How does a protein grip a surface that offers so little to hold? The target, a ketosteroid isomerase-like protein from Caulobacteraceae, presents a helix rich in alanine, with charged residues around it. A binder has to fit closely against small methyl groups while accommodating those charges. Ours is a helical minibinder of 83 residues. The structures and effects described here are a model's predictions, and none has been measured.

Target sequence: MSVCSTLIGGSAVLAMAVGGPVSAIQSPDLDRHAVAATDIAFQAAVKRRDLATMDRILHEDFVLALGDGQTLTKAQLLAREHFVTYEQQDEDSGTQTVRVYGDTAIVTARLWLKGVGPNGTFDRRLWFSDTYIRTASGWRYAFAQASLPLPPAREEQD

Starting binder: MTLEEILRAIRPELDDDEREVHNIMMATLEVDPELKEYLERLAEEQPDSRKLVVEVFRIFAELAKGDAYLSRLFERVADRFEQ

Computed backbone of the complex, before any changes:
């Protein structure tokens, strides 16, 4: 009884917003859009050093695997944020993809990172794969794999 | 009066916290063309821009329901424009 009521709520809200036959967004699409928006909220929080928002979105057991194989825990990621100032922390247009597999979702996108850190300035692009899991309190960011930096944009030199 | 023009026009009425969720909304529309197209169709069917703002921010509140803080800020903007 109560499980059925919970499942109906999300779809009904979006259908009511359209005011008629649901023309675009279905229940599975709702999860995809929620994860997409959560990914954007996290990127924005990183860019402005909003540790509180990062902490809420990150799963307690979060791990980031860097392109060179080093890993960072949630605590290490949050601590590192104090030493970086971002000019760019944005996903390139058209590159975000969200795939939902039940209670797991994977976001991939090409990220533009530009700023100043402890080792000097950086200006690079990389692909990431971020894993979100559904918890009682919503989608939580549990795992990330980042690529090595992409080569420079001038492909005729490469 | 496109969807983007309407949503940008309300920004001066928002406080700092509300502007942050406004930033998240605008950036989400930039990376999620399916959602953007859905909201553009909603805008075509809603000639009252105030009601459109309410509907859009409540959709984002639902998308953000896993984060009560962000969801509440989206709802607060919607409530302001419902008045």
């Amino acid at each position: 009884m109560s499980v059925c009521s919970t499942l109906i709520g999300g779809s009904a809200v979006l259908a009511m917003a359209v005011g008629g036959p649901v023309s675009a967004i279905q229940s599975p699409d709702l999860d995809r859009h929620a994860v997409a928006a959560t990914d954007i909220a996290f990127q924005a929080a990183v860019k402005r050093r909003d540790l509180a928002t990062m902490d809420r979105i990150l799963h307690e057991d979060f791990v980031l695997a860097l392109g060179d194989g080093q890993t960072l825990t949630k605590a290490q990621l949050l601590a590192r944020e104090h030493f970086v100032t971002y000019e760019q922390q944005d996903e390139d247009s058209g590159t975000q993809t969200v795939r939902v597999y039940g209670d797991t979702a994977i976001v991939t996108a090409r990220l533009w990172l530009k700023g100043v850190g402890p080792n000097g300035t950086f200006d690079r692009r990389l692909w990431f794969s971020d894993t979100y899991i559904r918890t009682a309190s919503g989608w939580r960011y549990a795992f990330a794999q980042a690529s090595l930096p992409l080569p420079p944009a001038r492909e005729e030199q490469d | 009066m496109t969807l983007e023009e309407i949503l940008r026009a309300i920004r001066p009425e928002l406080d700092d916290d509300e502007r942050e969720v406004h930033n998240i909304m605008m950036a989400t529309l930039e990376v999620d063309p399916e959602l953007k197209e859905y909201l553009e169709r909603l805008a075509e069917e809603q000639p009252d821009s105030r009601k459109l703002v309410v509907e859009v921010f409540r959709i984002f509140a639902e998308l953000a329901k896993g984060d009560a803080y962000l969801s509440r800020l989206f709802e607060r903007v919607a409530d302001r424009f419902e008045q």

Each design is compared with the parent sequence, the best one so far.

## Design 1: positions 24 and 34

Binder I24 rests on target A41, while binder E34 lies against target H33 and forms a salt bridge with R32, close to the like charge of D29. Does binding go up, go down or stay flat after I to F at position 24 and E to Q at position 34?

Prediction: Down, by a lot. The model finds no reliable pose. The ring may be too bulky, or the salt bridge may be missed; the two effects cannot be separated.

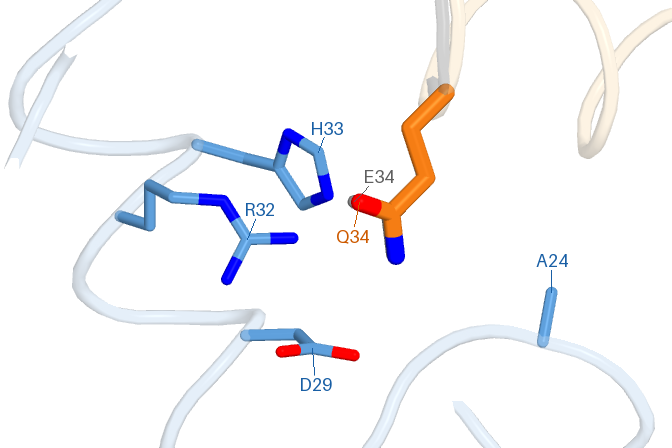
E to Q at position 34, overlaid on the parent's pose near target D29, R32 and H33, with the old side chain gray, the new one orange and target residues blue. Dashes in these pictures mark polar contacts in a single prediction; the text goes by what most predictions agree on, which may be fewer bonds.

## Design 2: positions 24 and 35

Binder I24 touches target A41, and binder L35 touches target H33. Do I to L at position 24 and L to I at position 35 make the binder stick better?

Prediction: No, they make binding much worse, leaving the pose uncertain. Both replacements only move a branch in the side chain, which suggests that shape matters at one or both positions.

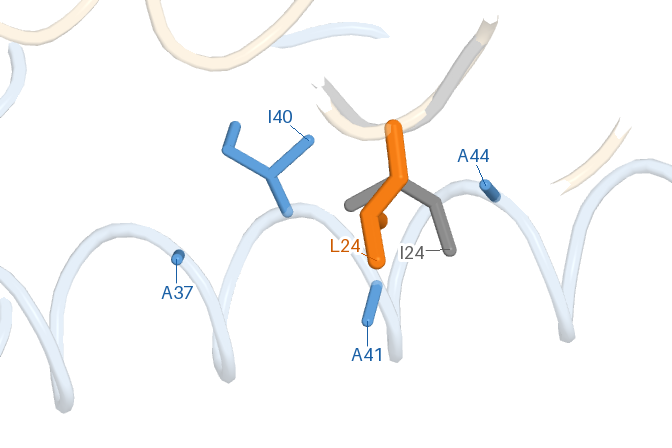
I to L at position 24, overlaid on the parent's pose near target A37, I40, A41 and A44.

## Design 3: positions 20, 38 and 55

Binder E20 pairs with target R48, binder Y38 lies on target L14, A24 and I25, and binder E55 has no lasting contact. Does the binder bind better with E to R at position 20, Y to R at position 38 and E to N at position 55?

Prediction: No, far worse. No convincing complex emerges. Binder R20 would face another positive charge and R38 would meet a nonpolar patch, so either could be responsible.

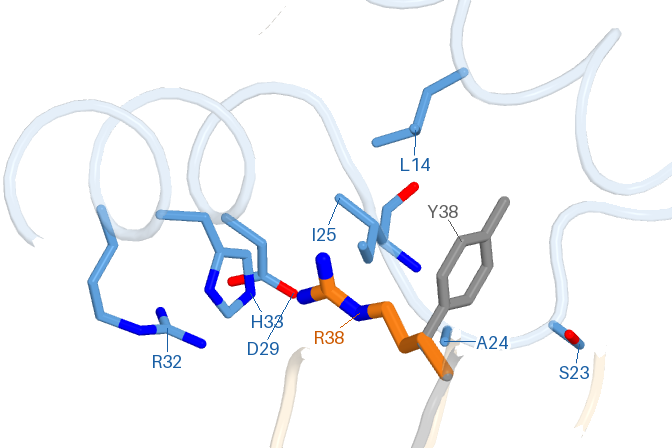
Y to R at position 38, overlaid on the parent's pose near target L14, A24 and I25.

## Design 4: position 63

Binder L63, in the fourth helix, sits against target H33 and A34. What does L to I at position 63 do to binding?

Prediction: It impairs binding severely. The binder is no longer placed with confidence, so there are no contacts to explain why so small a change costs so much in this sequence.

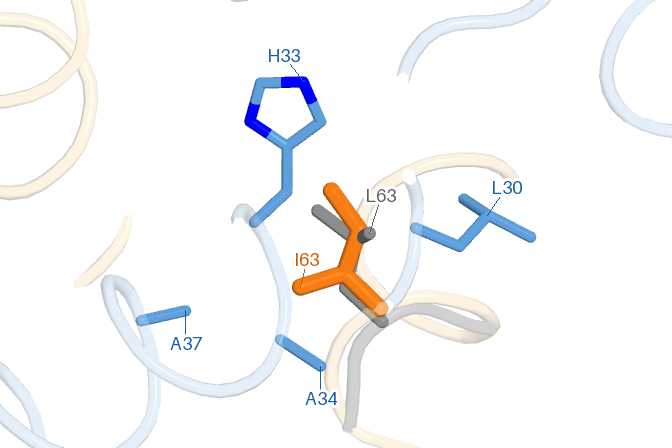
L to I at position 63, beside target L30, H33, A34 and A37.

## Design 5: positions 38 and 67

Binder Y38 covers target L14, A24 and I25, and binder D67, in a loop, forms a salt bridge with target R56. Which way does binding move after Y to M at position 38 and D to E at position 67?

Prediction: Up. Binder M38 keeps only the contact with target L14, while the longer E67 holds its salt bridge and also reaches target I57. That extra reach may help, as may methionine's flexibility. Both replacements enter the parent sequence.

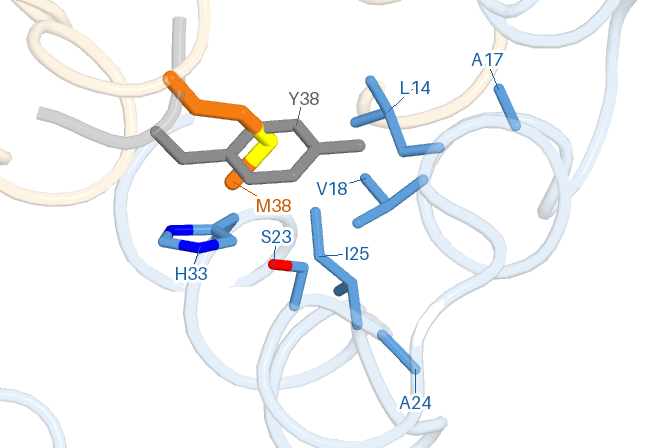
Y to M at position 38, near target L14, A24 and I25.

## Design 6: positions 27, 62 and 70

Binder A27 grazes target I40, binder L70 grazes target A41 and T53, and binder E62 makes no regular contact. Would A to N at position 27, E to T at position 62 and L to M at position 70 strengthen the binder's hold?

Prediction: No, they weaken it greatly. Binder M70 settles on target A41, N27 still only brushes I40, and T62 stays clear. These contacts do not explain the loss, though asparagine and threonine both suit helices less well than the residues they replace.

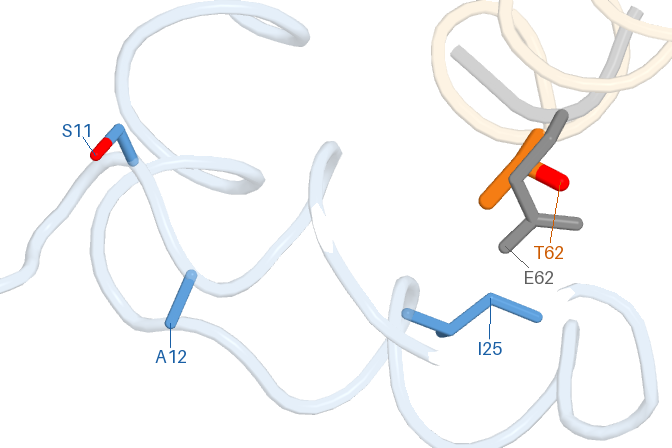
E to T at position 62, with target S11, A12 and I25.

## Design 7: positions 34, 35 and 42

Binder E34 pairs with target R32, binder L35 leans on target H33, and binder L42 has no consistent partner on the target. Is binding better with E to Q at position 34, L to Y at position 35 and L to I at position 42?

Prediction: No, much worse, and the pose is unresolved. Glutamine would remove the repulsion from target D29 but also the salt bridge, and tyrosine may crowd H33. No single replacement can be blamed.

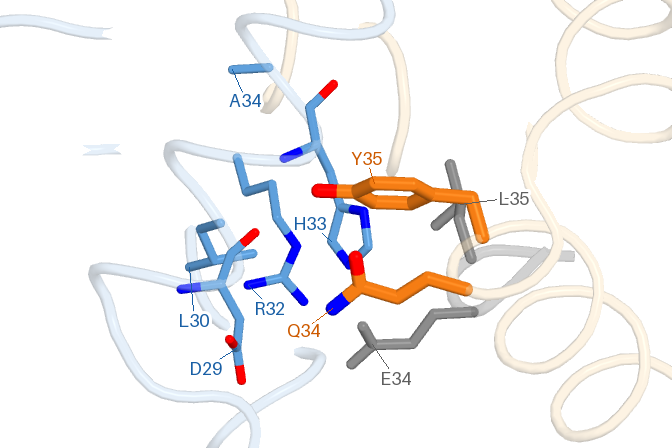
E to Q at position 34 and L to Y at position 35, overlaid on the parent's pose near target D29, R32 and H33.

## Design 8: positions 20, 63 and 67

Binder E20 pairs with target R48, binder L63 contacts target H33 and A34, and binder E67 touches target I57 and pairs with R56. How is binding affected by E to Y at position 20, L to I at position 63 and E to D at position 67?

Prediction: It is greatly enhanced. Binder Y20 lies across target A44, R48 and D50, with a hydrogen bond to D50. Binder D17 takes over the salt bridge to R48, and binder I24 gains target A44. Binder I63 keeps leucine's partners, while D67 retains its salt bridge but lets go of I57.

The network around tyrosine is a plausible cause, although it is not tested alone. Notice that the same isoleucine is predicted to be harmful in design 4, so context seems to matter. All three replacements pass into the parent sequence.

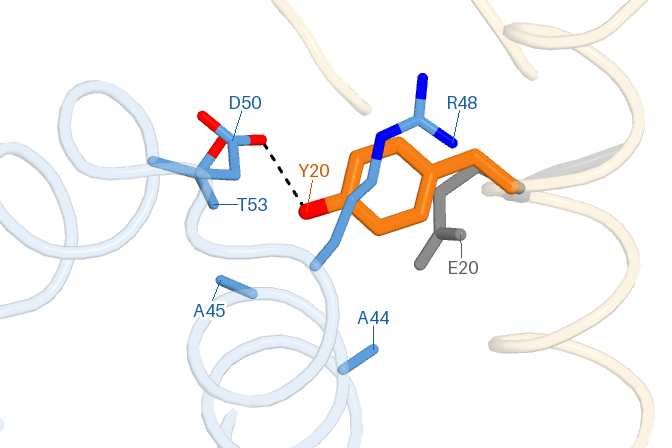
E to Y at position 20, among target A44, R48 and D50.

## Design 9: position 20

Binder Y20 rests on target A44 and R48 and hydrogen-bonds to D50. Is binding up, down or flat after Y to L at position 20?

Prediction: Sharply down, with no dependable pose. Leucine offers neither tyrosine's ring and hydroxyl nor the original glutamate's charge. This partly charged corner probably needs more than a nonpolar contact.

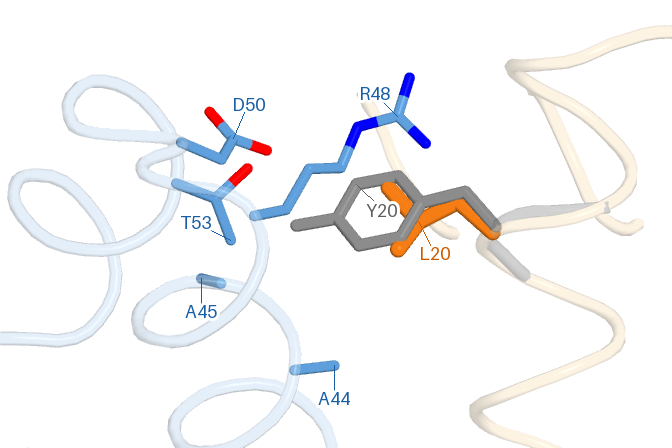
Y to L at position 20, overlaid on the parent's pose near target A44, R48 and D50.

## Design 10: positions 31 and 63

Binder V31 meets target I40 and Q96, and binder I63 meets target H33 and A34. Do V to A at position 31 and I to V at position 63 help the binder stick?

Prediction: No, they make binding far worse. The pose shifts. Binder A31 keeps the same partners, but V63 only skims target H33, A34 and A37. Shortening both side chains probably loosens the fit against a surface too flat to fill the gaps.

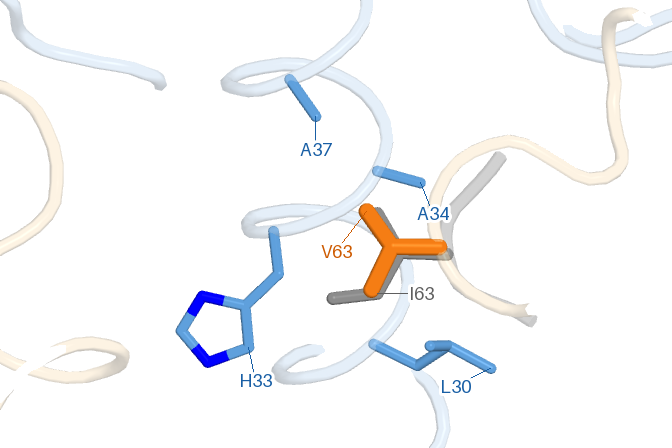
I to V at position 63, near target H33, A34 and A37.

## Design 11: position 64

Binder A64, in the fourth helix, has no steady contact with the target. Does the binder bind better with A to M at position 64?

Prediction: Yes, better. Binder M64 reaches target A37 and T38. Its long, flexible side chain probably fills space over these small residues that alanine leaves empty. This replacement, made alone, joins the parent sequence.

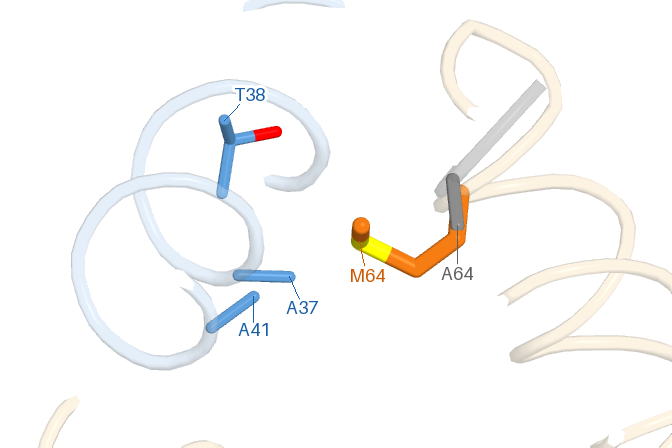
A to M at position 64, beside target A37, T38 and A41.

## Design 12: position 35

Binder L35, in the third helix, lies against target H33. What effect does L to Y at position 35 have on binding?

Prediction: It impairs binding heavily, and the model cannot settle on a pose. Here tyrosine alone is enough to do the damage. Together with designs 2 and 7, this suggests a space that fits leucine's particular shape.

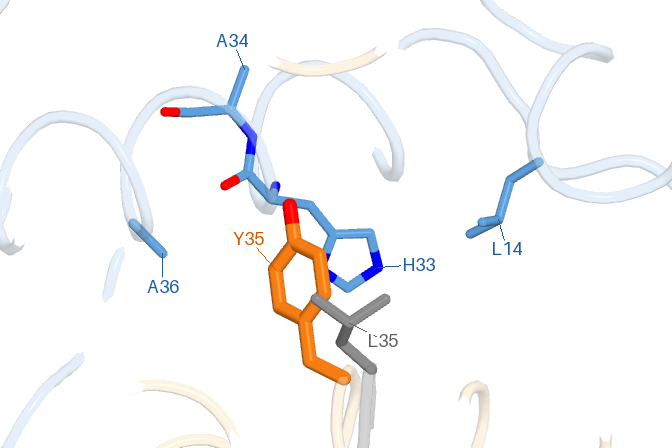
L to Y at position 35, overlaid on the parent's pose near target L14, H33 and A34.

## Design 13: position 45

Binder E45, also in the third helix, makes no lasting contact with the target. Where does binding go after E to M at position 45?

Prediction: It stays about flat. Binder M45 finds no partner either, so the added nonpolar surface apparently goes unused. The parent sequence is kept.

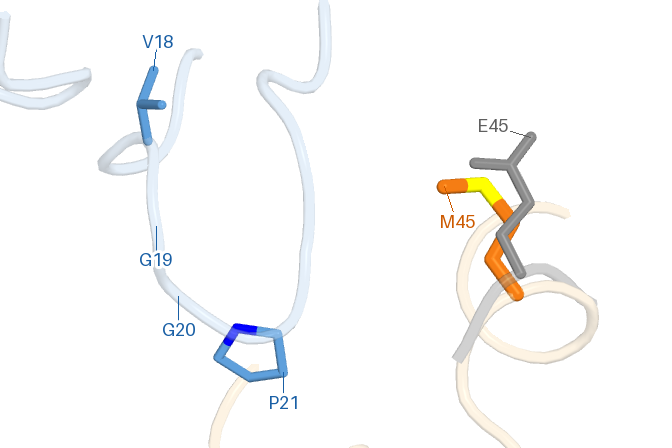
E to M at position 45, with target V18, G19, G20 and P21.

## Design 14: position 45

The parent sequence still has E45, free of regular target contacts. Does removing the side chain, by E to G at position 45, make the binder stick better?

Prediction: No, binding stays roughly where it was. Binder G45 is also out of contact, and glycine's usual cost to a helix does not show. The parent sequence keeps glutamate.

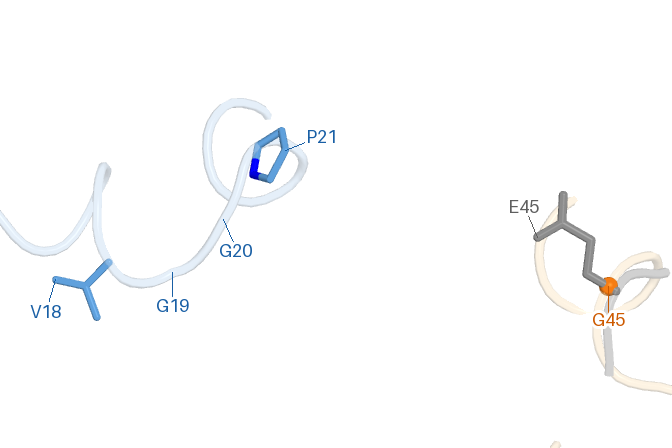
E to G at position 45, with target V18, G19, G20 and P21.

## Design 15: position 63

Binder I63 sits on target H33 and A34. Is binding better with I to L at position 63, which restores the starting residue?

Prediction: No, about the same. Binder L63 touches the same pair, the pose shifts, and binder M64 picks up target A41. Unlike in design 4, the two isomers seem interchangeable, perhaps because contacts gained since then steady the complex. Isoleucine stays.

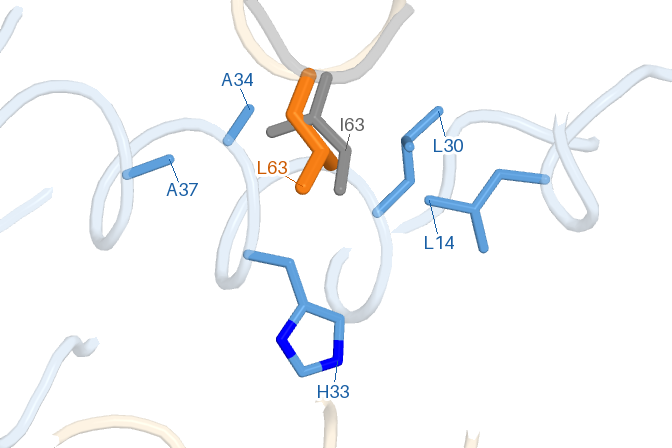
I to L at position 63, near target H33, A34 and A37.

## Design 16: positions 28, 31 and 55

Binder T28 touches target A37, binder V31 touches target I40 and Q96, and binder E55 has no steady partner. What happens to binding with T to Y at position 28, V to I at position 31 and E to V at position 55?

Prediction: It is badly impaired. Binder Y28 hydrogen-bonds to target H33 and covers A36, A37 and I40, while binder I31 keeps valine's partners and V55 finds none. Binder D32 gains a salt bridge to target R32, and binder E34 moves away from target D29, but binder I63 loses target A34.

Most of this looks favorable and does not explain the loss. The extra bulk may wedge the helices apart.

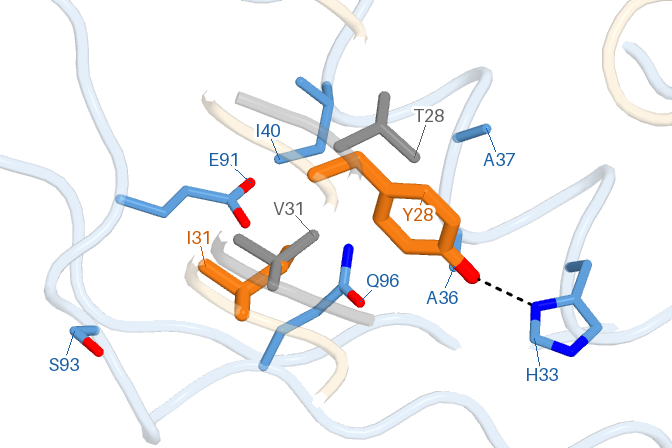
T to Y at position 28 and V to I at position 31, near target H33, A36, A37, I40 and Q96.

## What the target wants

The best sequence is design 11, with a confidently modelled interface and much stronger predicted binding than the start. It differs from the start at Y20, M38, I63 and M64.

Final binder: MTLEEILRAIRPELDDDERYVHNIMMATLEVDPELKEMLERLAEEQPDSRKLVVEVFRIFAEIMKGDAYLSRLFERVADRFEQ

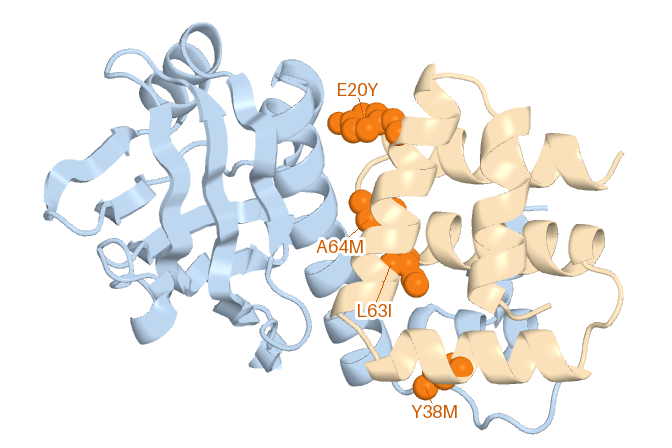
The whole final complex, with the target pale blue, the binder pale orange and the side chains that differ from the start as orange spheres.

Along the target's alanine-rich helix, the predictions favor closely fitted, mostly nonpolar side chains: binder I24 on target A41 and A44, T28 on A37, V31 on I40, L35 on H33, and M64 on A37 and T38. Binder position 63 takes isoleucine or leucine in the final context. Binder M38, which ends up against target I25, extends this surface.

At the edges, they favor polar partners. Binder Y20 supplies a ring against target R48 and a hydroxyl for D50. The acidic binder residues D17, E34 and D67 meet target R48, R32 and R56, respectively, although none is tested alone. Binder position 45 appears to matter little.

The clearest things to avoid are leucine at binder position 20 and tyrosine at 35. Combined replacements also caution against shrinking 31 and 63, enlarging 24 or 28, neutralizing 34, and placing arginine at 20 or 38. The predictions favor filling an empty space while preserving the fit around it.